The target was a DUF2267 domain-containing protein from Oxalobacteraceae: MQMLNTRFFEAIASAVDLDDPAEQFLAQRFMIEAIGRVTSQLPEVAKSAAAVAKRFITGAATAEEVIAERVRLWRAIEGRDQSDKPDVLKIRTAICILHPMDIANSAETLEYFFMFWQQAGLAQAELEAAIQNKYGI

The starting design was a 63-residue minibinder: MTIKEAMEVLEKKLAEVEDEAVKADIKFLLFILRQKAQRGDEPAYSEDGANDLKDSIEKVLAA

The two are predicted to dock like this:
Amino acid sequence: MQMLNTRFFEAIASAVDLDDPAEQFLAQRFMIEAIGRVTSQLPEVAKSAAAVAKRFITGAATAEEVIAERVRLWRAIEGRDQSDKPDVLKIRTAICILHPMDIANSAETLEYFFMFWQQAGLAQAELEAAIQNKYGI
Amino acid sequence: MTIKEAMEVLEKKLAEVEDEAVKADIKFLLFILRQKAQRGDEPAYSEDGANDLKDSIEKVLAA
């Protein structure tokens, strides 16, 4: 079955040039908003991820703070990062917002963010609200 | 470069690196490559143009 989130990603990729750095930055802001909307659904270790990422992109946190946050999350799933258990999938979804564009391809990150959101069982209505807010889709 | 080749190079680098920040970056790149492999996406990246994934892999290998 083709998943609804695959269709959302394809719609965005058809509407904007995800190779454009400005669109990559906006995609990162979208993902940060989406995770922020579901912080209560995250394992405790991941509950600060959206706040740290948001402070970083607004200049209120350092790159070192973001690095420390992603190291902490990767350590929390060390040895089980390929598990399909909801707590692991939620942490992997949150990790997407802690790797800046200059380390990973944001377009591929965005695609996998949509896939893992769905697999993790995070609230779909909150994702759709963030999509509407950022992309008007 | 194939997804398998890219992953093997990154796994070797991961085993020798002590810097936790570099380890996290390598783990994230491996995460992306595993998803590409599940989709049957080959090669890992285009060799003949600008490619953020290629650049990111080369950056962590140089660290």
């Amino acid at each position: 079955m083709q998943m609804l989130n695959t269709r959302f990603f394809e719609a965005i990729a058809s509407a904007v040039d995800l190779d454009d750095p400005a669109e990559q930055f906006l995609a990162q802001r979208f993902m940060i908003e989406a995770i922020g909307r579901v912080t209560s659904q995250l394992p405790e270790v991941a509950k600060s991820a959206a706040a740290v990422a948001k402070r970083f992109i607004t200049g209120a946190a350092t790159a070192e703070e973001v690095i420390a946050e992603r190291v902490r999350l990767w350590r929390a799933i060390e040895g089980r990062d390929q598990s399909d258990k909801p707590d692991v999938l939620k942490i992997r979804t949150a990790i997407c917002i802690l790797h800046p564009m200059d380390i990973a391809n944001s377009a591929e990150t965005l695609e996998y963010f949509f896939m893992f959101w769905q697999q993790a069982g995070l609230a779909q209505a909150e994702l759709e609200a963030a999509i509407q807010n950022k992309y008007g889709i | 470069m194939t997804i398998k080749e890219a992953m093997e190079v990154l796994e070797k680098k991961l085993a020798e690196v002590e810097d936790e920040a570099v380890k996290a970056d390598i783990k994230f790149l491996l995460f992306i490559l595993r998803q590409k492999a599940q989709r049957g996406d080959e090669p890992a990246y285009s060799e003949d143009g600008a490619n953020d994934l290629k650049d990111s892999i080369e950056k962590v290998l140089a660290a």

The site was mostly helical. The target offered nonpolar surface at V71, W74, I95, C96, Y112 and F116, charges at R70, R75, R92, E108 and E111, and a loop running from H99 to N105. The binder laid its second helix across this surface and its third beside the loop. All structures and binding changes described here were computed, not measured.

The first trial, A24W, was flagged for a large predicted affinity loss. The binder's A24, on helix 2, had rested against the target's W74, and with tryptophan there the complex could not be modelled reliably. The alanine probably occupied a gap too tight for a bulky ring.

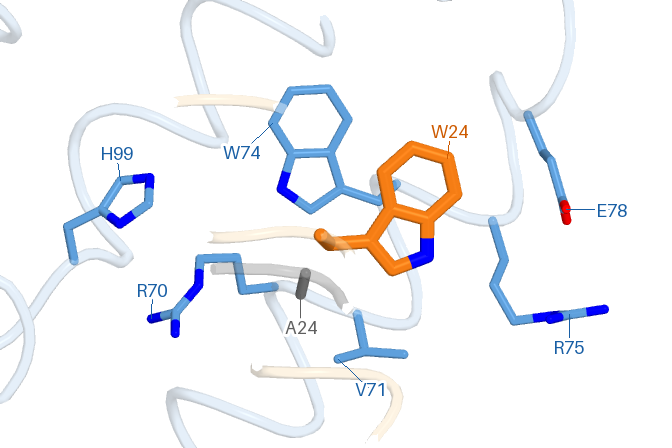
A24W near the target's V71 and W74, with the old side chain gray, the new one orange and target residues blue. In every panel, a dashed line is a polar contact in that particular model; the text follows the consensus of the predictions, so the two can differ.

For predicted binding, F28L was strongly detrimental. The binder's F28, one turn further along, had nestled among the target's W74, I95, C96, H99, A104 and T109. The leucine variant had no dependable placement, which suggested that this pocket needed the reach and flat face of the ring.

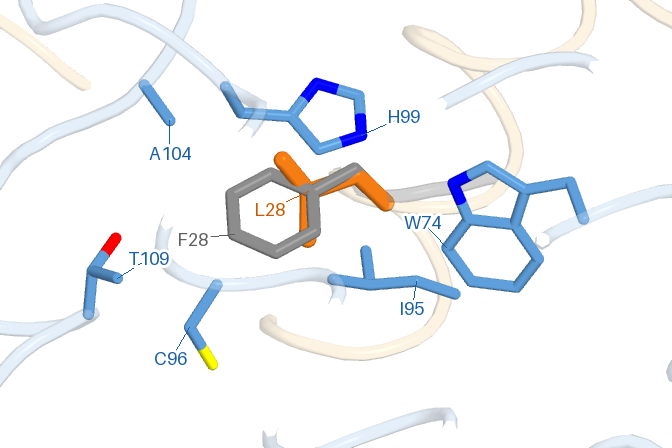
F28L laid onto the earlier pose, among the target's W74, I95, C96 and H99.

D52N seemed to help binding in the model and became the baseline. On helix 3, the binder's D52 had hydrogen-bonded to the target's Q24 and touched N105. Asparagine lay against the target's D102 and A104 instead, while the binder's K36 added packing with E108. A neutral amide plausibly sat more comfortably than a carboxylate beside the acidic D102.

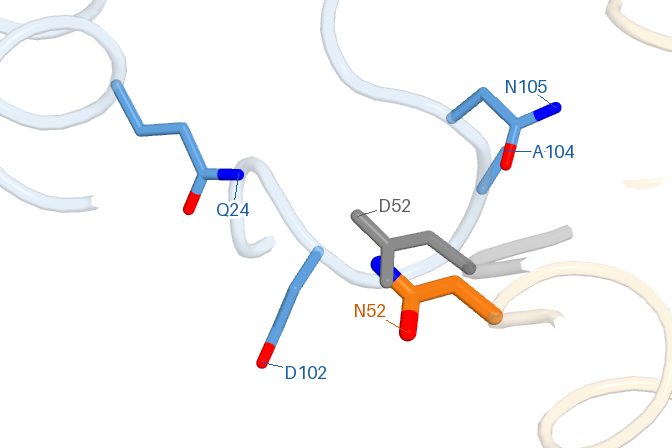
D52N with the target's Q24, D102, A104 and N105.

R39L drew a flag for a steep drop in predicted affinity. The binder's R39, on helix 2, had formed a salt bridge with the target's E111. Leucine, shorter and uncharged, made no lasting contact, and the binder adopted a different pose. The charge pair may have helped hold the helix in register.

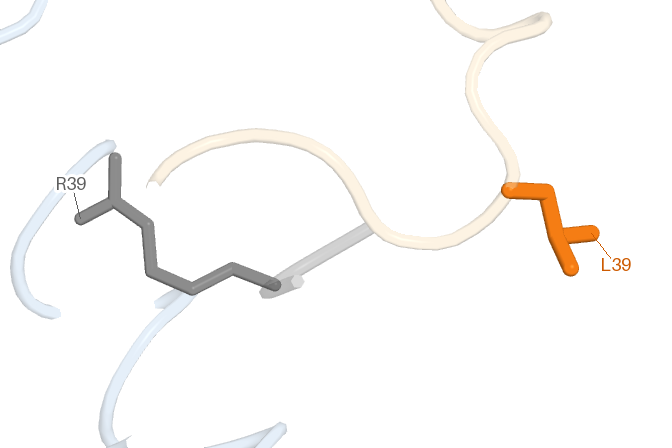
R39L with the old binder laid onto the new pose and no target residue near enough to draw.

L53Y was detrimental to modelled binding. The binder's L53, on helix 3, had leaned on the target's A104. Tyrosine kept that contact and added a hydrogen bond to E108, but the bond apparently did not repay the cost of fitting a larger, more polar group there.

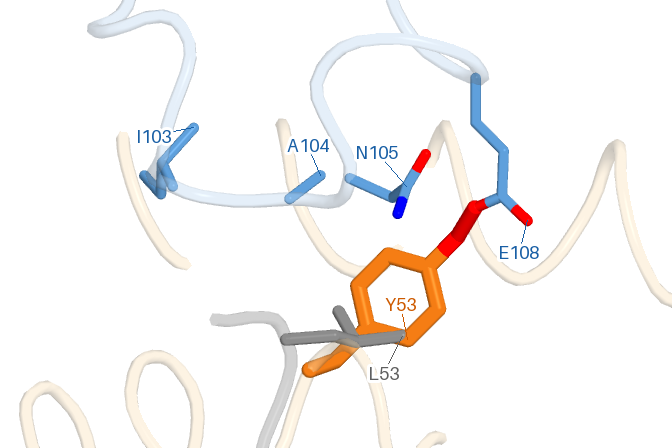
L53Y beside the target's A104 and E108.

N51I seemed to hurt predicted binding. The binder's N51, in the loop before helix 3, had only grazed the target's N105, whereas isoleucine met the target's Q24. These contacts did not explain the loss, though a branched side chain may have suited the loop's backbone less well.

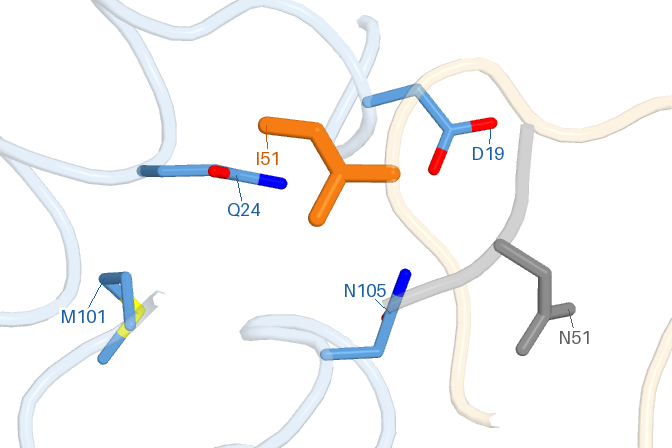
N51I with the old binder laid onto the new pose, near the target's Q24 and N105.

F31L was flagged for a predicted affinity gain and joined D52N in the baseline. On helix 2, the binder's F31 had touched the target's W74 and R92. Leucine kept W74 and exchanged R92 for F116, while the binder's K36 gained contact with Y112. The smaller side chain probably fitted better between the target's aromatic rings.

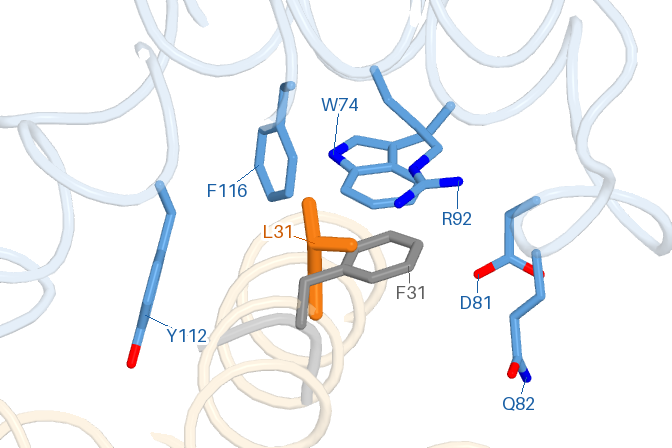
F31L among the target's W74, R92 and F116.

F28L, tried again on this baseline, was once more strongly detrimental to predicted binding. Where phenylalanine had reached the target's W74, I95, C96, H99 and I103, leucine retained only H99. The binder's L53 also left A104, and new contacts, from the binder's A50 to the target's D19 and from its K59 to D102, did not compensate. Both trials at this position suggested that leucine underfilled the pocket.

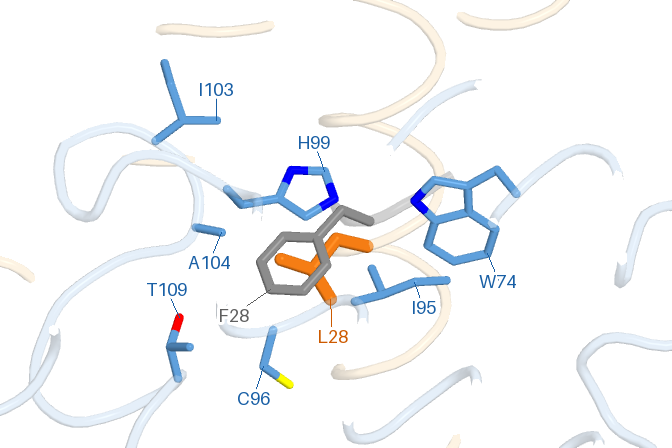
F28L with the target's W74, I95, C96, H99 and I103.

In the model, S56L appeared to weaken binding. The binder's S56, on helix 3, had nestled against the target's I103 and hydrogen-bonded to its backbone. Leucine, lacking a hydroxyl, merely brushed D102 and A104, and the binder's L53 lost A104. A new salt bridge from the binder's K27 to the target's E78 did not make up the difference. A small donor probably let the helix approach the loop closely.

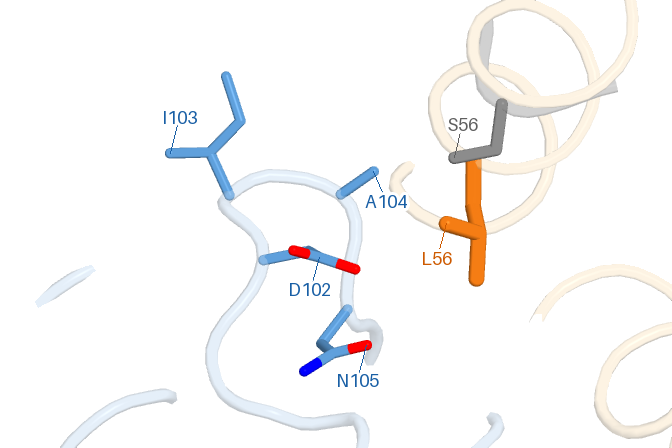
S56L beside the target's D102, I103 and A104.

A6L earned a flag for higher predicted affinity and was carried forward with F31L+D52N. Neither alanine nor leucine at this position on the binder's first helix made steady contact with the target, so the contacts offered no explanation. Leucine may have improved packing within the binder itself.

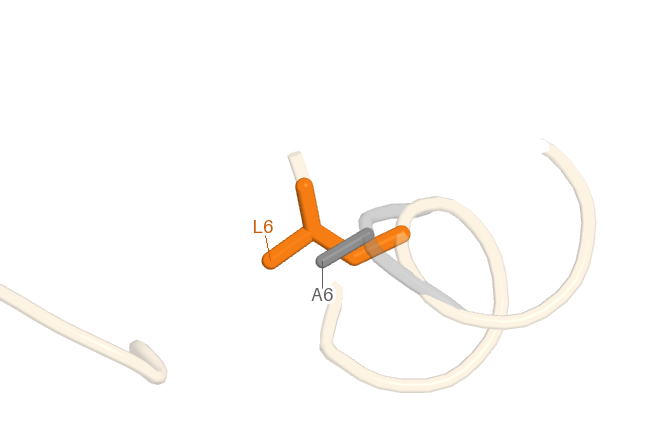
A6L, with no target residue near enough to draw.

For predicted binding, Q35Y was neutral. The binder's Q35, on helix 2, had lain across the target's Y112 and F116, but tyrosine only skimmed F116. Elsewhere the binder's L29 gained the target's I103, while L31 lost W74 and K36 lost Y112. Offering a ring to this aromatic patch seemed to shuffle contacts without improving the fit.

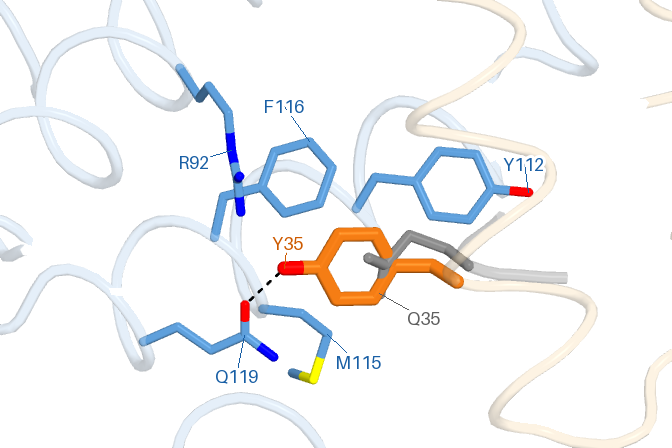
Q35Y near the target's Y112 and F116.

I32F seemed not to matter for modelled binding, so isoleucine stayed. The binder's I32, midway along helix 2, had touched the target's A104 and Y112, and phenylalanine extended to E108 and T109 as well. The binder's L29 replaced its D25 in packing against I103. There was apparently room for a larger hydrophobe, but little reward for it.

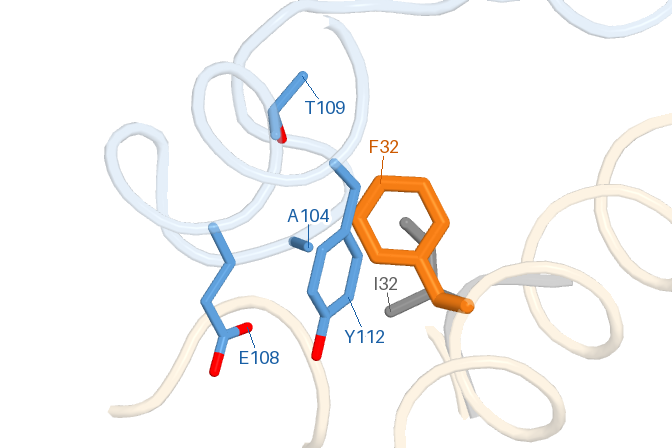
I32F among the target's A104, E108, T109 and Y112.

L53N was flagged for a large loss of predicted affinity. Asparagine gave up leucine's contact with the target's A104 and hydrogen-bonded to E108, while the binder's N52 came away from D102 and A104. New contacts through the binder's L29, R39 and S56 did not rescue it. Both swaps at position 53 had reached E108, and the one that also lost A104 fared worse, suggesting that snug nonpolar packing mattered more here than a hydrogen bond.

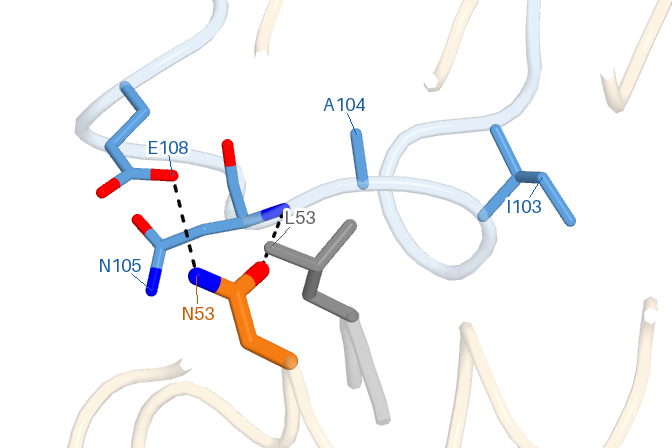
L53N beside the target's A104 and E108.

E20D was neutral for predicted binding and was not kept. Early in helix 2, the binder's E20 had touched the target's V71 and R75 and formed a salt bridge with the latter. Aspartate lost the packing with R75 but kept the bridge and V71, so either acid seemed long enough.

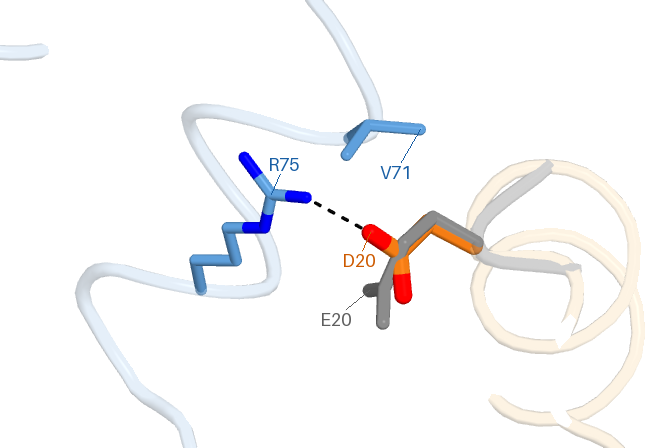
E20D with the target's V71 and R75.

Q35E appeared to make little difference in the model, and the baseline stood. Glutamate stayed against the target's Y112 but lost glutamine's contact with F116. Together with Q35Y, this suggested that the binder's position 35 tolerated quite different chemistry.

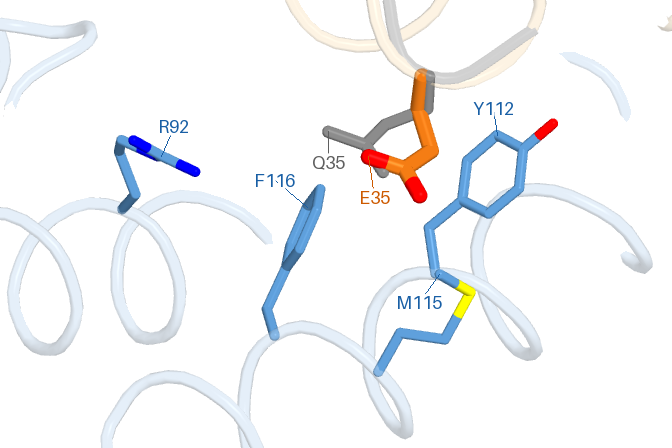
Q35E near the target's Y112 and F116.

The flag on K36Q was for a predicted affinity loss. The binder's K36, on helix 2, had formed a salt bridge with the target's E108 and rested on Y112. Glutamine still touched and hydrogen-bonded to E108, and made a backbone hydrogen bond with Y112. The binder's L29 gained I103 and L31 lost W74, but Q35Y had done the same at no evident cost, so the missing positive charge was the likelier cause.

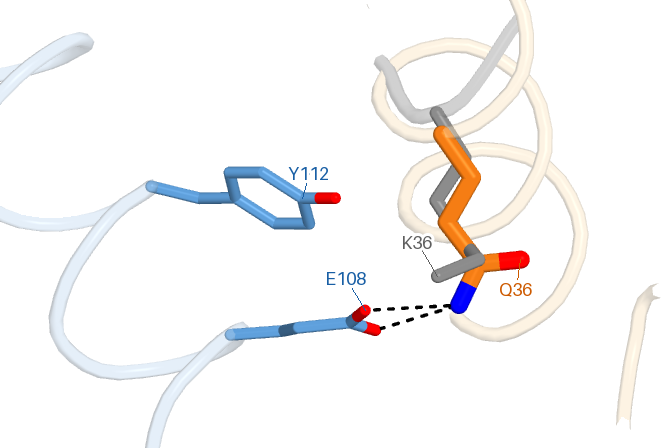
K36Q with the target's E108 and Y112.

The best design was A6L+F31L+D52N, which had a confidently modelled interface and was predicted to bind far better than the start: MTIKELMEVLEKKLAEVEDEAVKADIKFLLLILRQKAQRGDEPAYSEDGANNLKDSIEKVLAA

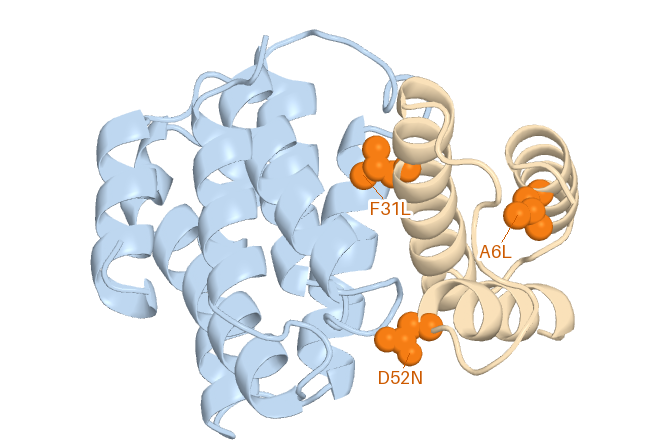
The final complex, with the target pale blue, the binder pale orange and the side chains that differ from the start as orange spheres.

For this target, the predictions favored a binder with a closely fitted nonpolar core: phenylalanine at 28 in the pocket of W74, I95, C96 and H99, a small residue at 24 against W74, and leucine at 31 between W74 and F116. Beside that core, they favored positive side chains, K36 and R39, facing the target's E108 and E111. Along the target's D102–A104 loop, they favored a neutral amide at binder position 52, leucine at 53 and a small hydrogen-bond donor at 56. Leucine at 6 helped from outside the interface, while positions 20, 32 and 35 tolerated the swaps tried. The changes to avoid were bulk at 24 or 56, a smaller side chain at 28, isoleucine at 51, polar groups at 53 and loss of the positive charge at 36 or 39.